Researcher: The target is a pentapeptide repeat-containing protein from Cyanophyceae, or perhaps one domain of it: MNDSKRELTEITVKELLRRYAAGERDFSYVAIDDLHEKLPRGVDLSSINLERSGLNVDFSGCIVRKANLRYTIWHFWKWENADFSDSDFTGINNISSCIFTRCNFSYTNWEEADLLQSTFEDCDLTGASFDNARLTEVDFYG

The starting design is an 80-residue minibinder: QLTRVERFMRYFKNVVEKLLDLLEKGEEEELKKLVREFRGEKKKLIKELDDEEFDELRRLLFKDYKEEFKEFIDIIRRVE

The predicted pose of the binder on its target:
């Protein structure tokens, strides 16, 4: 069977920020990396829709509340001081294993997420759901 | 002259090679022990890296060590 995988549209951090500032919120099915330009600390990307996107971006220090991150694929190893409260991480595939430090994950949905060997250190997980998540060797500190 | 990130990536490659050998031999307990040791070294390094070093780590991993990274993930998922 020829199962054509949905091709991701590559965009830069600069393009993301410009389009978001113009009011755009739908960034589903994109591939984003920050190899050429990093997200500024403190940037607010709340309510962004990143569904089914490929993410190789450092969100440290960013505000990403009420975001749709369903079925994203992650290639990043650490984020710190990020606010993802009320965001939806359903079905994410974190193949690179992440260290999350002092992040706000309150009221987040991680249902069906693959969190292989990730660490949550001093994170706020109040009200977070991990139903059917793969938590193999996941550590929670603090 | 290797950076500490480049030295770590060479160590990672050796770990993957040893994990493959242990997996082939059915040495499950020794394999799990090596994975745990590597995980500790990885966490220790990542906490010490500055932003430029972390970017170097990511570039090496996804460009020069992509196959080793894929193999490592496959091994981990098979032995949980």
């Amino acid at each position: 069977m020829n199962d054509s995988k949905r091709e991701l549209t590559e965009i830069t951090v600069k393009e993301l920020l410009r389009r978001y500032a113009a009011g755009e919120r739908d960034f589903s099915y994109v591939a984003i990396d920050d190899l050429h330009e990093k997200l500024p600390r403190g940037v607010d990307l709340s309510s962004i829709n990143l569904e089914r996107s490929g993410l190789n971006v450092d969100f440290s220090g960013c505000i990403v509340r009420k975001a749709n991150l369903r079925y994203t694929i992650w290639h990043f190893w650490k984020w710190e001081n990020a606010d993802f409260s009320d965001s939806d991480f359903t079905g994410i595939n974190n193949i690179s294993s992440c260290i999350f430090t002092r992040c706000n994950f309150s009221y987040t949905n991680w249902e069906e997420a693959d969190l292989l060997q990730s660490t949550f250190e001093d994170c706020d997980l109040t009200g977070a759901s991990f139903d059917n998540a793969r938590l193999t060797e996941v550590d929670f500190y603090g | 002259q290797l950076t500490r990130v480049e030295r770590f990536m060479r160590y990672f490659k050796n770990v993957v090679e040893k994990l493959l050998d242990l997996l082939e031999k059915g040495e499950e307990e020794e394999l799990k022990k090596l994975v745990r040791e590597f995980r500790g070294e990885k966490k220790k390094l990542i906490k010490e890296l500055d932003d430029e070093e972390f970017d170097e780590l990511r570039r090496l991993l996804f460009k020069d060590y992509k196959e080793e990274f894929k193999e490592f993930i496959d091994i981990i998922r098979r032995v949980e």

What is the site like?

Modeller: It spans strands and loops, mixing hydrophobic side chains (the target's Leu35, Trp77 and Ile99) with polar and charged ones (its Asp34, His36, Ser97 and Glu121). The starting design has no reliable placement there. All structures and outcomes here are a model's predictions, not measurements.

Researcher: Take R39K/K42Y in the binder's second helix plus I73M in its third, where no original contacts can be assigned. Is this mutant a downgrade?

Modeller: No, essentially a lateral move in the prediction. Its placement stays uncertain, and we keep the starting design.

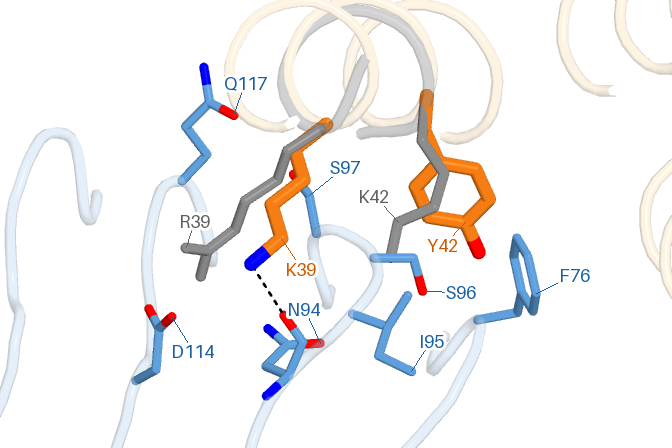
R39K/K42Y near target Phe76, Ser97 and Gln117, with the old binder laid onto the new pose, old side chains gray, new ones orange and target residues blue. Dashes in these pictures mark polar contacts in a single prediction; only those that persist from model to model count as bonds in the text.

Researcher: Would R58Y, replacing a third-helix arginine with no known partner, compromise the hold on the target?

Modeller: Yes, the predicted hold weakens. Neither version docks convincingly, so contacts cannot say why.

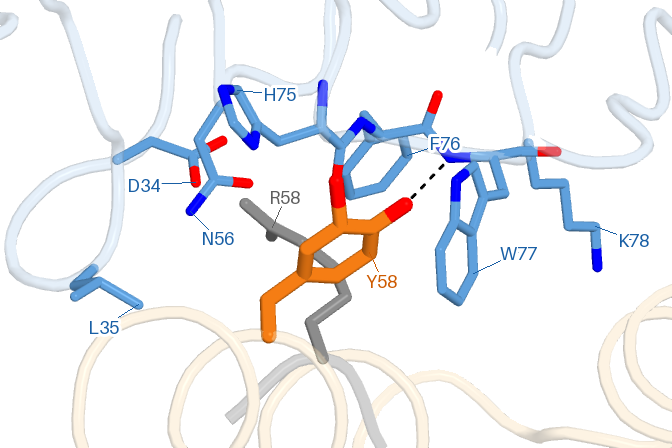
R58Y near target Asp34, Asn56 and Trp77.

Researcher: Binder Lys63, on that helix, also lacks a defined partner. Should K63E be avoided?

Modeller: No, it greatly boosts predicted binding. The binder now settles into place, with Glu63 hydrogen-bonding to target His36. An acid plausibly suits that histidine and the target's nearby Lys38 better than a lysine does. This becomes the best design so far.

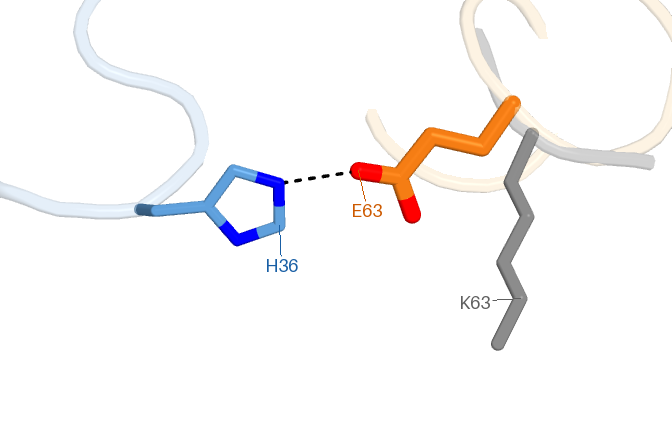
K63E beside target His36, with the old binder laid onto the new pose.

Researcher: Binder Lys42 now lies against target Trp77 and hydrogen-bonds to target Ser97. Does K42L strengthen or weaken the complex?

Modeller: It weakens the modelled complex. Leucine only grazes target Ser96, and its side chain cannot hydrogen-bond, which probably matters beside a serine loop.

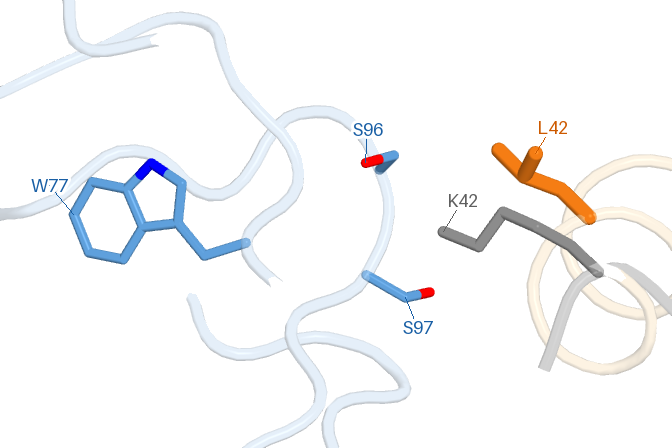
K42L near target Trp77, Ser96 and Ser97.

Researcher: Binder Ile73 just brushes target Asn94, and binder Arg77 has no lasting contact. Does replacing both along with Lys42, as K42L/I73V/R77L, make a better binder?

Modeller: No, a worse one by prediction. Leu42 meets target Phe76, while Val73 and Leu77 reach target Ile95. These hydrophobic contacts apparently fail to repay the lost serine bonds, though the blame may be shared.

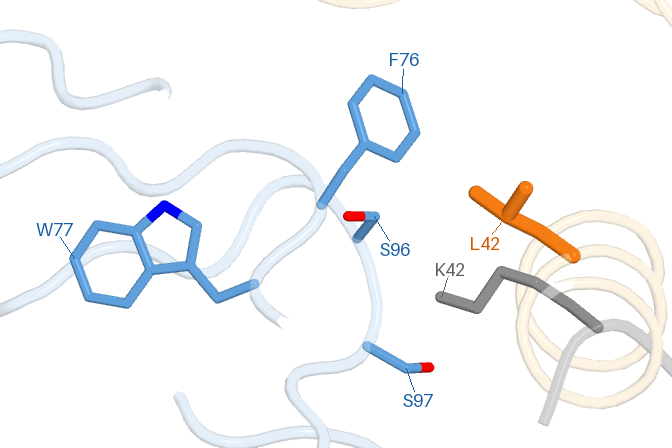
K42L from the triple mutant, near target Phe76, Trp77 and Ser97.

Researcher: Binder Phe54 rests against target Phe76 and Lys78, and binder Phe62 against target Asn56 and His75. Is K42W/F54I/F62L a step down?

Modeller: Yes, a predicted downgrade. Trp42 touches the target's Phe76 and Trp77, keeping the bond to Ser97's backbone but not its side chain. Ile54 hardly reaches target Lys78, and Leu62 trades target His75 for Leu35 and Trp77. No one substitution can be singled out.

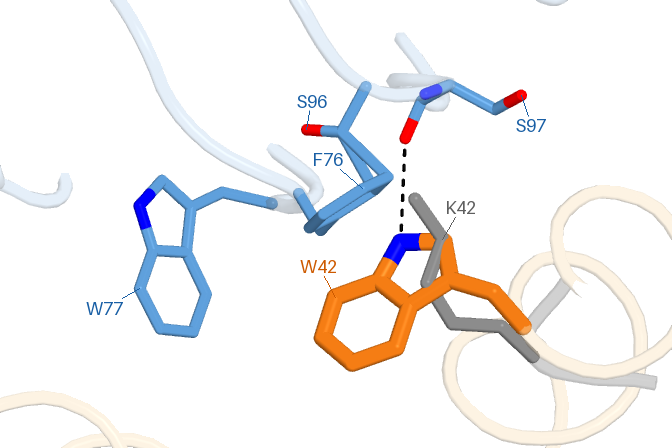
K42W near target Phe76, Trp77 and Ser97.

Researcher: Binder Lys47, in the second helix, forms a salt bridge with target Glu121. Would K47Y loosen the hold?

Modeller: Yes, that is the expectation. Tyrosine leans on target Ile99, but here nothing replaces the bridge to Glu121, which may explain the loss.

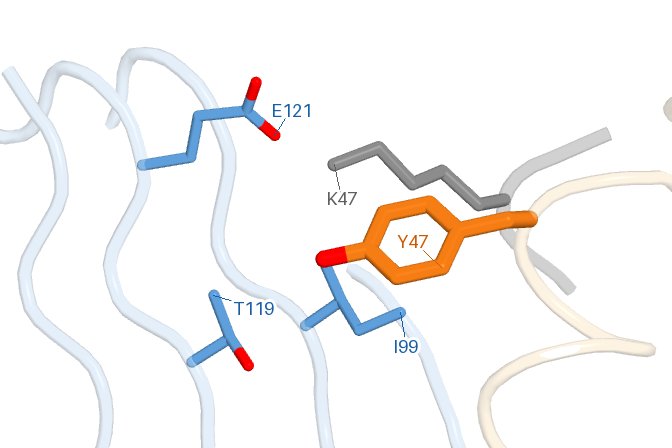
K47Y near target Ile99, Thr119 and Glu121.

Researcher: Binder Arg58 pairs with target Asp34 and hydrogen-bonds to target Asn56. Should R58F/F62M/I73D, which also replaces Phe62 and the lightly engaged Ile73, be avoided?

Modeller: Yes, predicted binding drops sharply, and the binder no longer docks reliably. Losing arginine's polar bonds is a plausible cause, but the other substitutions could contribute.

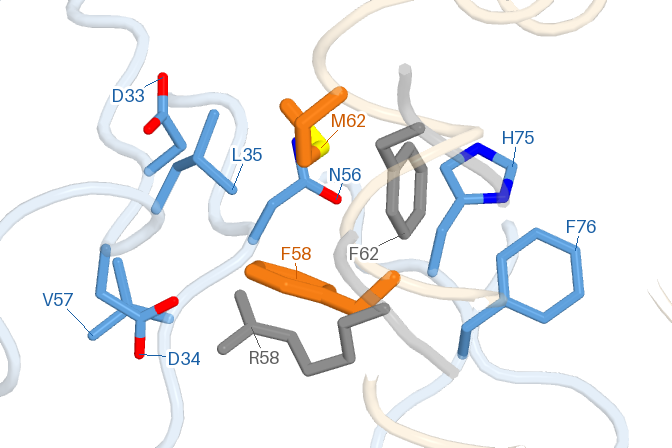
R58F/F62M near target Asp34, Asn56 and His75.

Researcher: Binder Phe72 makes no consistent target contact. Does F72Y strengthen or weaken the complex?

Modeller: The prediction is weaker. Tyrosine makes no steady contact either, so any effect seems indirect; elsewhere, binder Arg36 loses its bonds to target Gln117 and Glu137. The best design so far still carries only K63E.

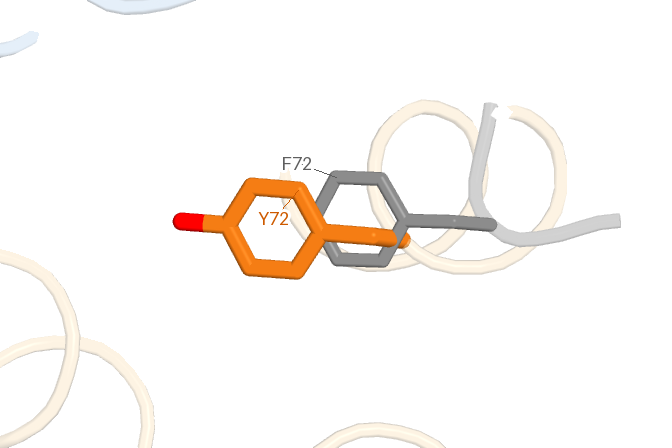
F72Y, with no target residue close enough to draw.

Researcher: Binder Leu57 and Leu61 both touch target Trp77, and Lys47 still pairs with target Glu121. Does K47Y/L57A/L61M make a better binder?

Modeller: Yes, it is predicted to. Tyr47 now hydrogen-bonds to Glu121 while touching target Ile99. Ala57 and Met61 stay against Trp77, joined by binder Phe54, Arg58 and Phe62. Since K47Y alone lost ground, the smaller alanine and flexible methionine may together let the helices seat differently. All three carry forward into the best design so far.

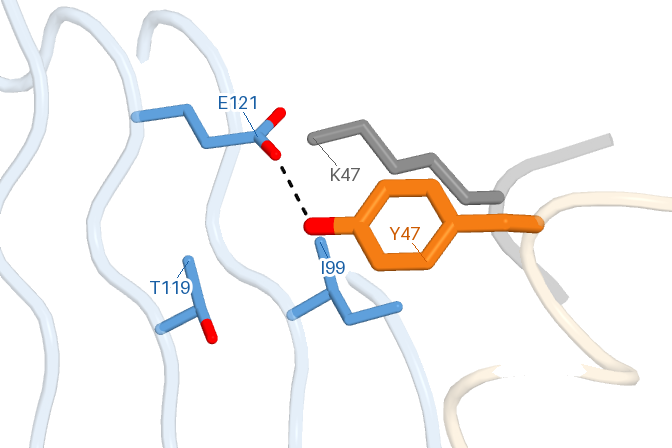
K47Y from the triple mutant, near target Ile99, Thr119 and Glu121.

Researcher: Binder Arg36 bridges to target Glu137, binder Tyr47 bonds to target Glu121, and binder Phe69 contacts target His75. Is R36E/Y47F/F69V a downgrade?

Modeller: Yes, a large one in the model, leaving no dependable placement. Glu36 would face another acid, Phe47 lacks the bonding hydroxyl, and Val69 has less reach. Any of these could be responsible.

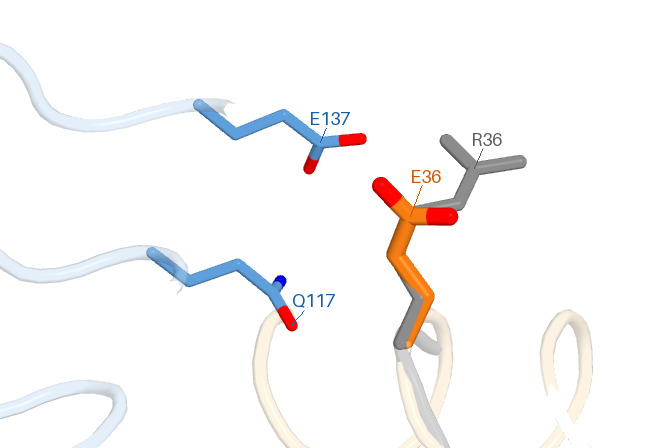
R36E near target Gln117 and Glu137, with the mutant laid onto the earlier design's pose.

Researcher: Would F69L alone, replacing that ring against target His75, compromise the hold?

Modeller: Yes, the computed hold slips. Leucine keeps no steady contact, suggesting that the histidine needs a longer, flatter partner.

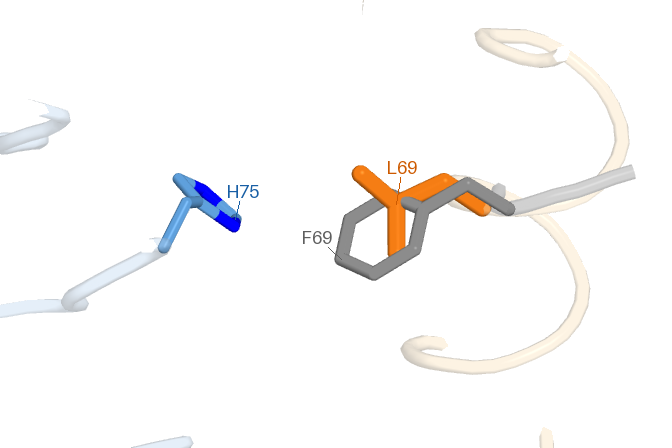
F69L near target His75.

Researcher: Binder Phe62 sits among target Asn56, His75 and Trp77. Should F62N be avoided?

Modeller: Yes, expected binding falls steeply. Asparagine merely skims Asn56 and His75 and misses Trp77. A small polar group probably leaves this space underfilled.

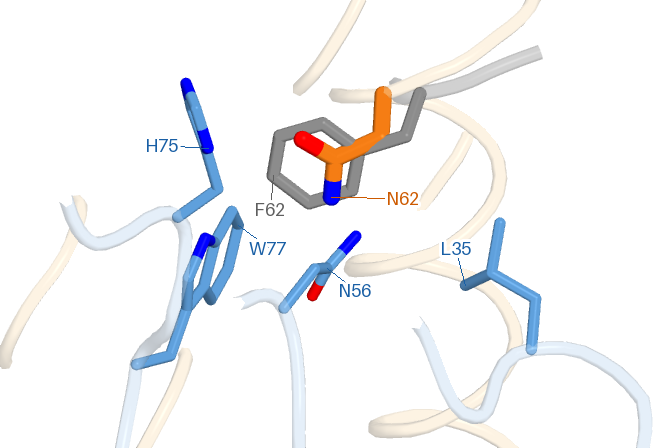
F62N near target Leu35, Asn56, His75 and Trp77.

Researcher: Binder Arg58 bonds to target Asp34 and Asn56 and lies against target Trp77. Does R58K strengthen or weaken the complex?

Modeller: It is predicted to weaken it. Lysine keeps the salt bridge but loses Trp77 and the hydrogen bonds to Asn56. Charge alone seems insufficient without arginine's broad guanidinium group.

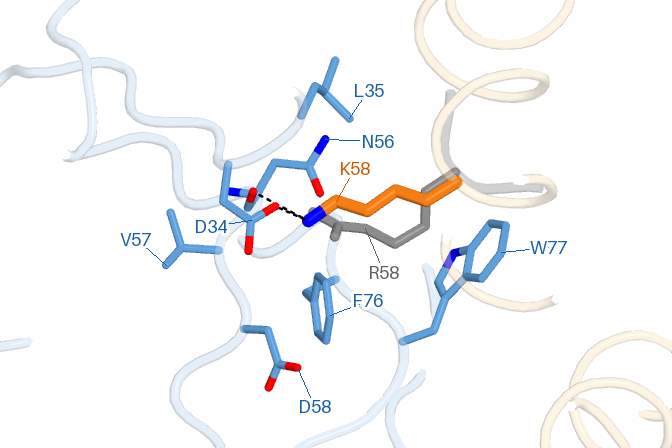
R58K near target Asp34, Leu35, Asn56 and Trp77.

Researcher: Does F69Y, at the binder ring touching target His75, make a better binder?

Modeller: Yes, according to the prediction. Tyrosine keeps that contact and adds a hydrogen bond to His75, the likely source of the gain. Binder Arg39 also gains bonds to target Ile95's backbone and Ser97. F69Y joins the best design so far.

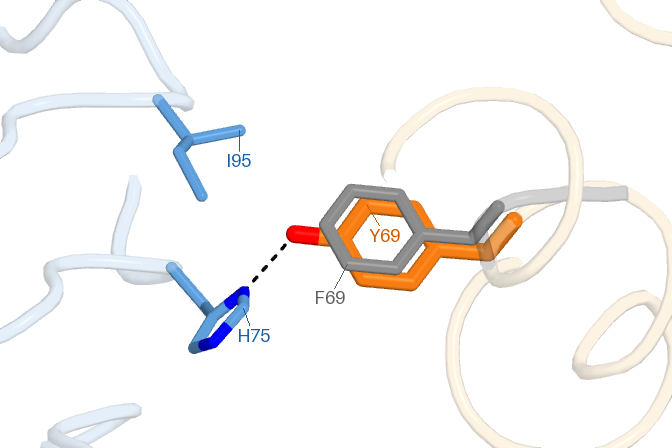
F69Y near target His75 and Ile95.

Researcher: Binder Lys42 now hydrogen-bonds to target Ser96 and still touches target Trp77. Is K42L a downgrade in this setting?

Modeller: Yes, a predicted downgrade. Leucine keeps Trp77 but loses the serine bonds, and binder Arg39 lets go of target Ser97. This loop again appears to favor a polar partner.

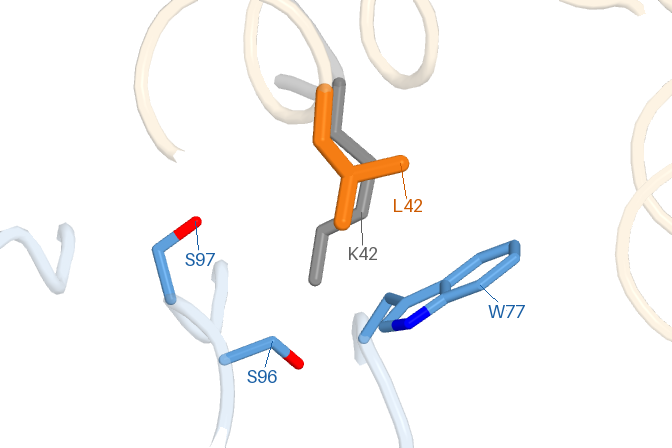
K42L in the Tyr69 design, near target Trp77, Ser96 and Ser97.

Researcher: Which design is best overall?

Modeller: K47Y/L57A/L61M/K63E/F69Y, with a confidently modelled interface and far better predicted binding than the start: QLTRVERFMRYFKNVVEKLLDLLEKGEEEELKKLVREFRGEKKKLIYELDDEEFDEARRLMFEDYKEEYKEFIDIIRRVE

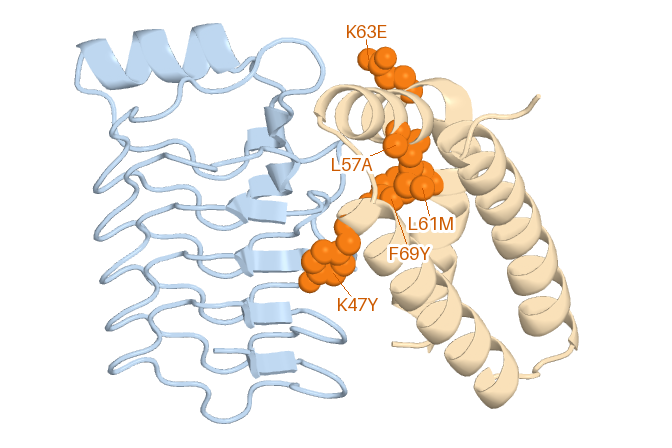
The final complex, with the target pale blue, the binder pale orange and side chains that differ from the start as orange spheres.

Researcher: What does this target want from a binder?

Modeller: The predictions favor a nonpolar cluster around target Trp77, supplied by binder Ile46, Phe54, Ala57, Met61 and especially the large ring of Phe62. Around it, the third helix offers Arg58 to the target's Asp34 and Asn56, Glu63 to its His36, and Tyr69 to its His75.

On the second helix, they favor long, basic side chains: Arg39 and Lys42 for the target's serine loop, and Arg36 and Lys43 for its Glu137 and Asp139, although only Lys42 is tested alone. Binder Tyr47 suits target Ile99 and Glu121, but comes out ahead only alongside L57A/L61M.

They disfavor leucine at binder position 42, lysine at 63, losing Arg58, shrinking the rings at 62 or 69, and tyrosine at 72. Extra hydrophobic contact does not appear to make up for stranding the target's polar groups.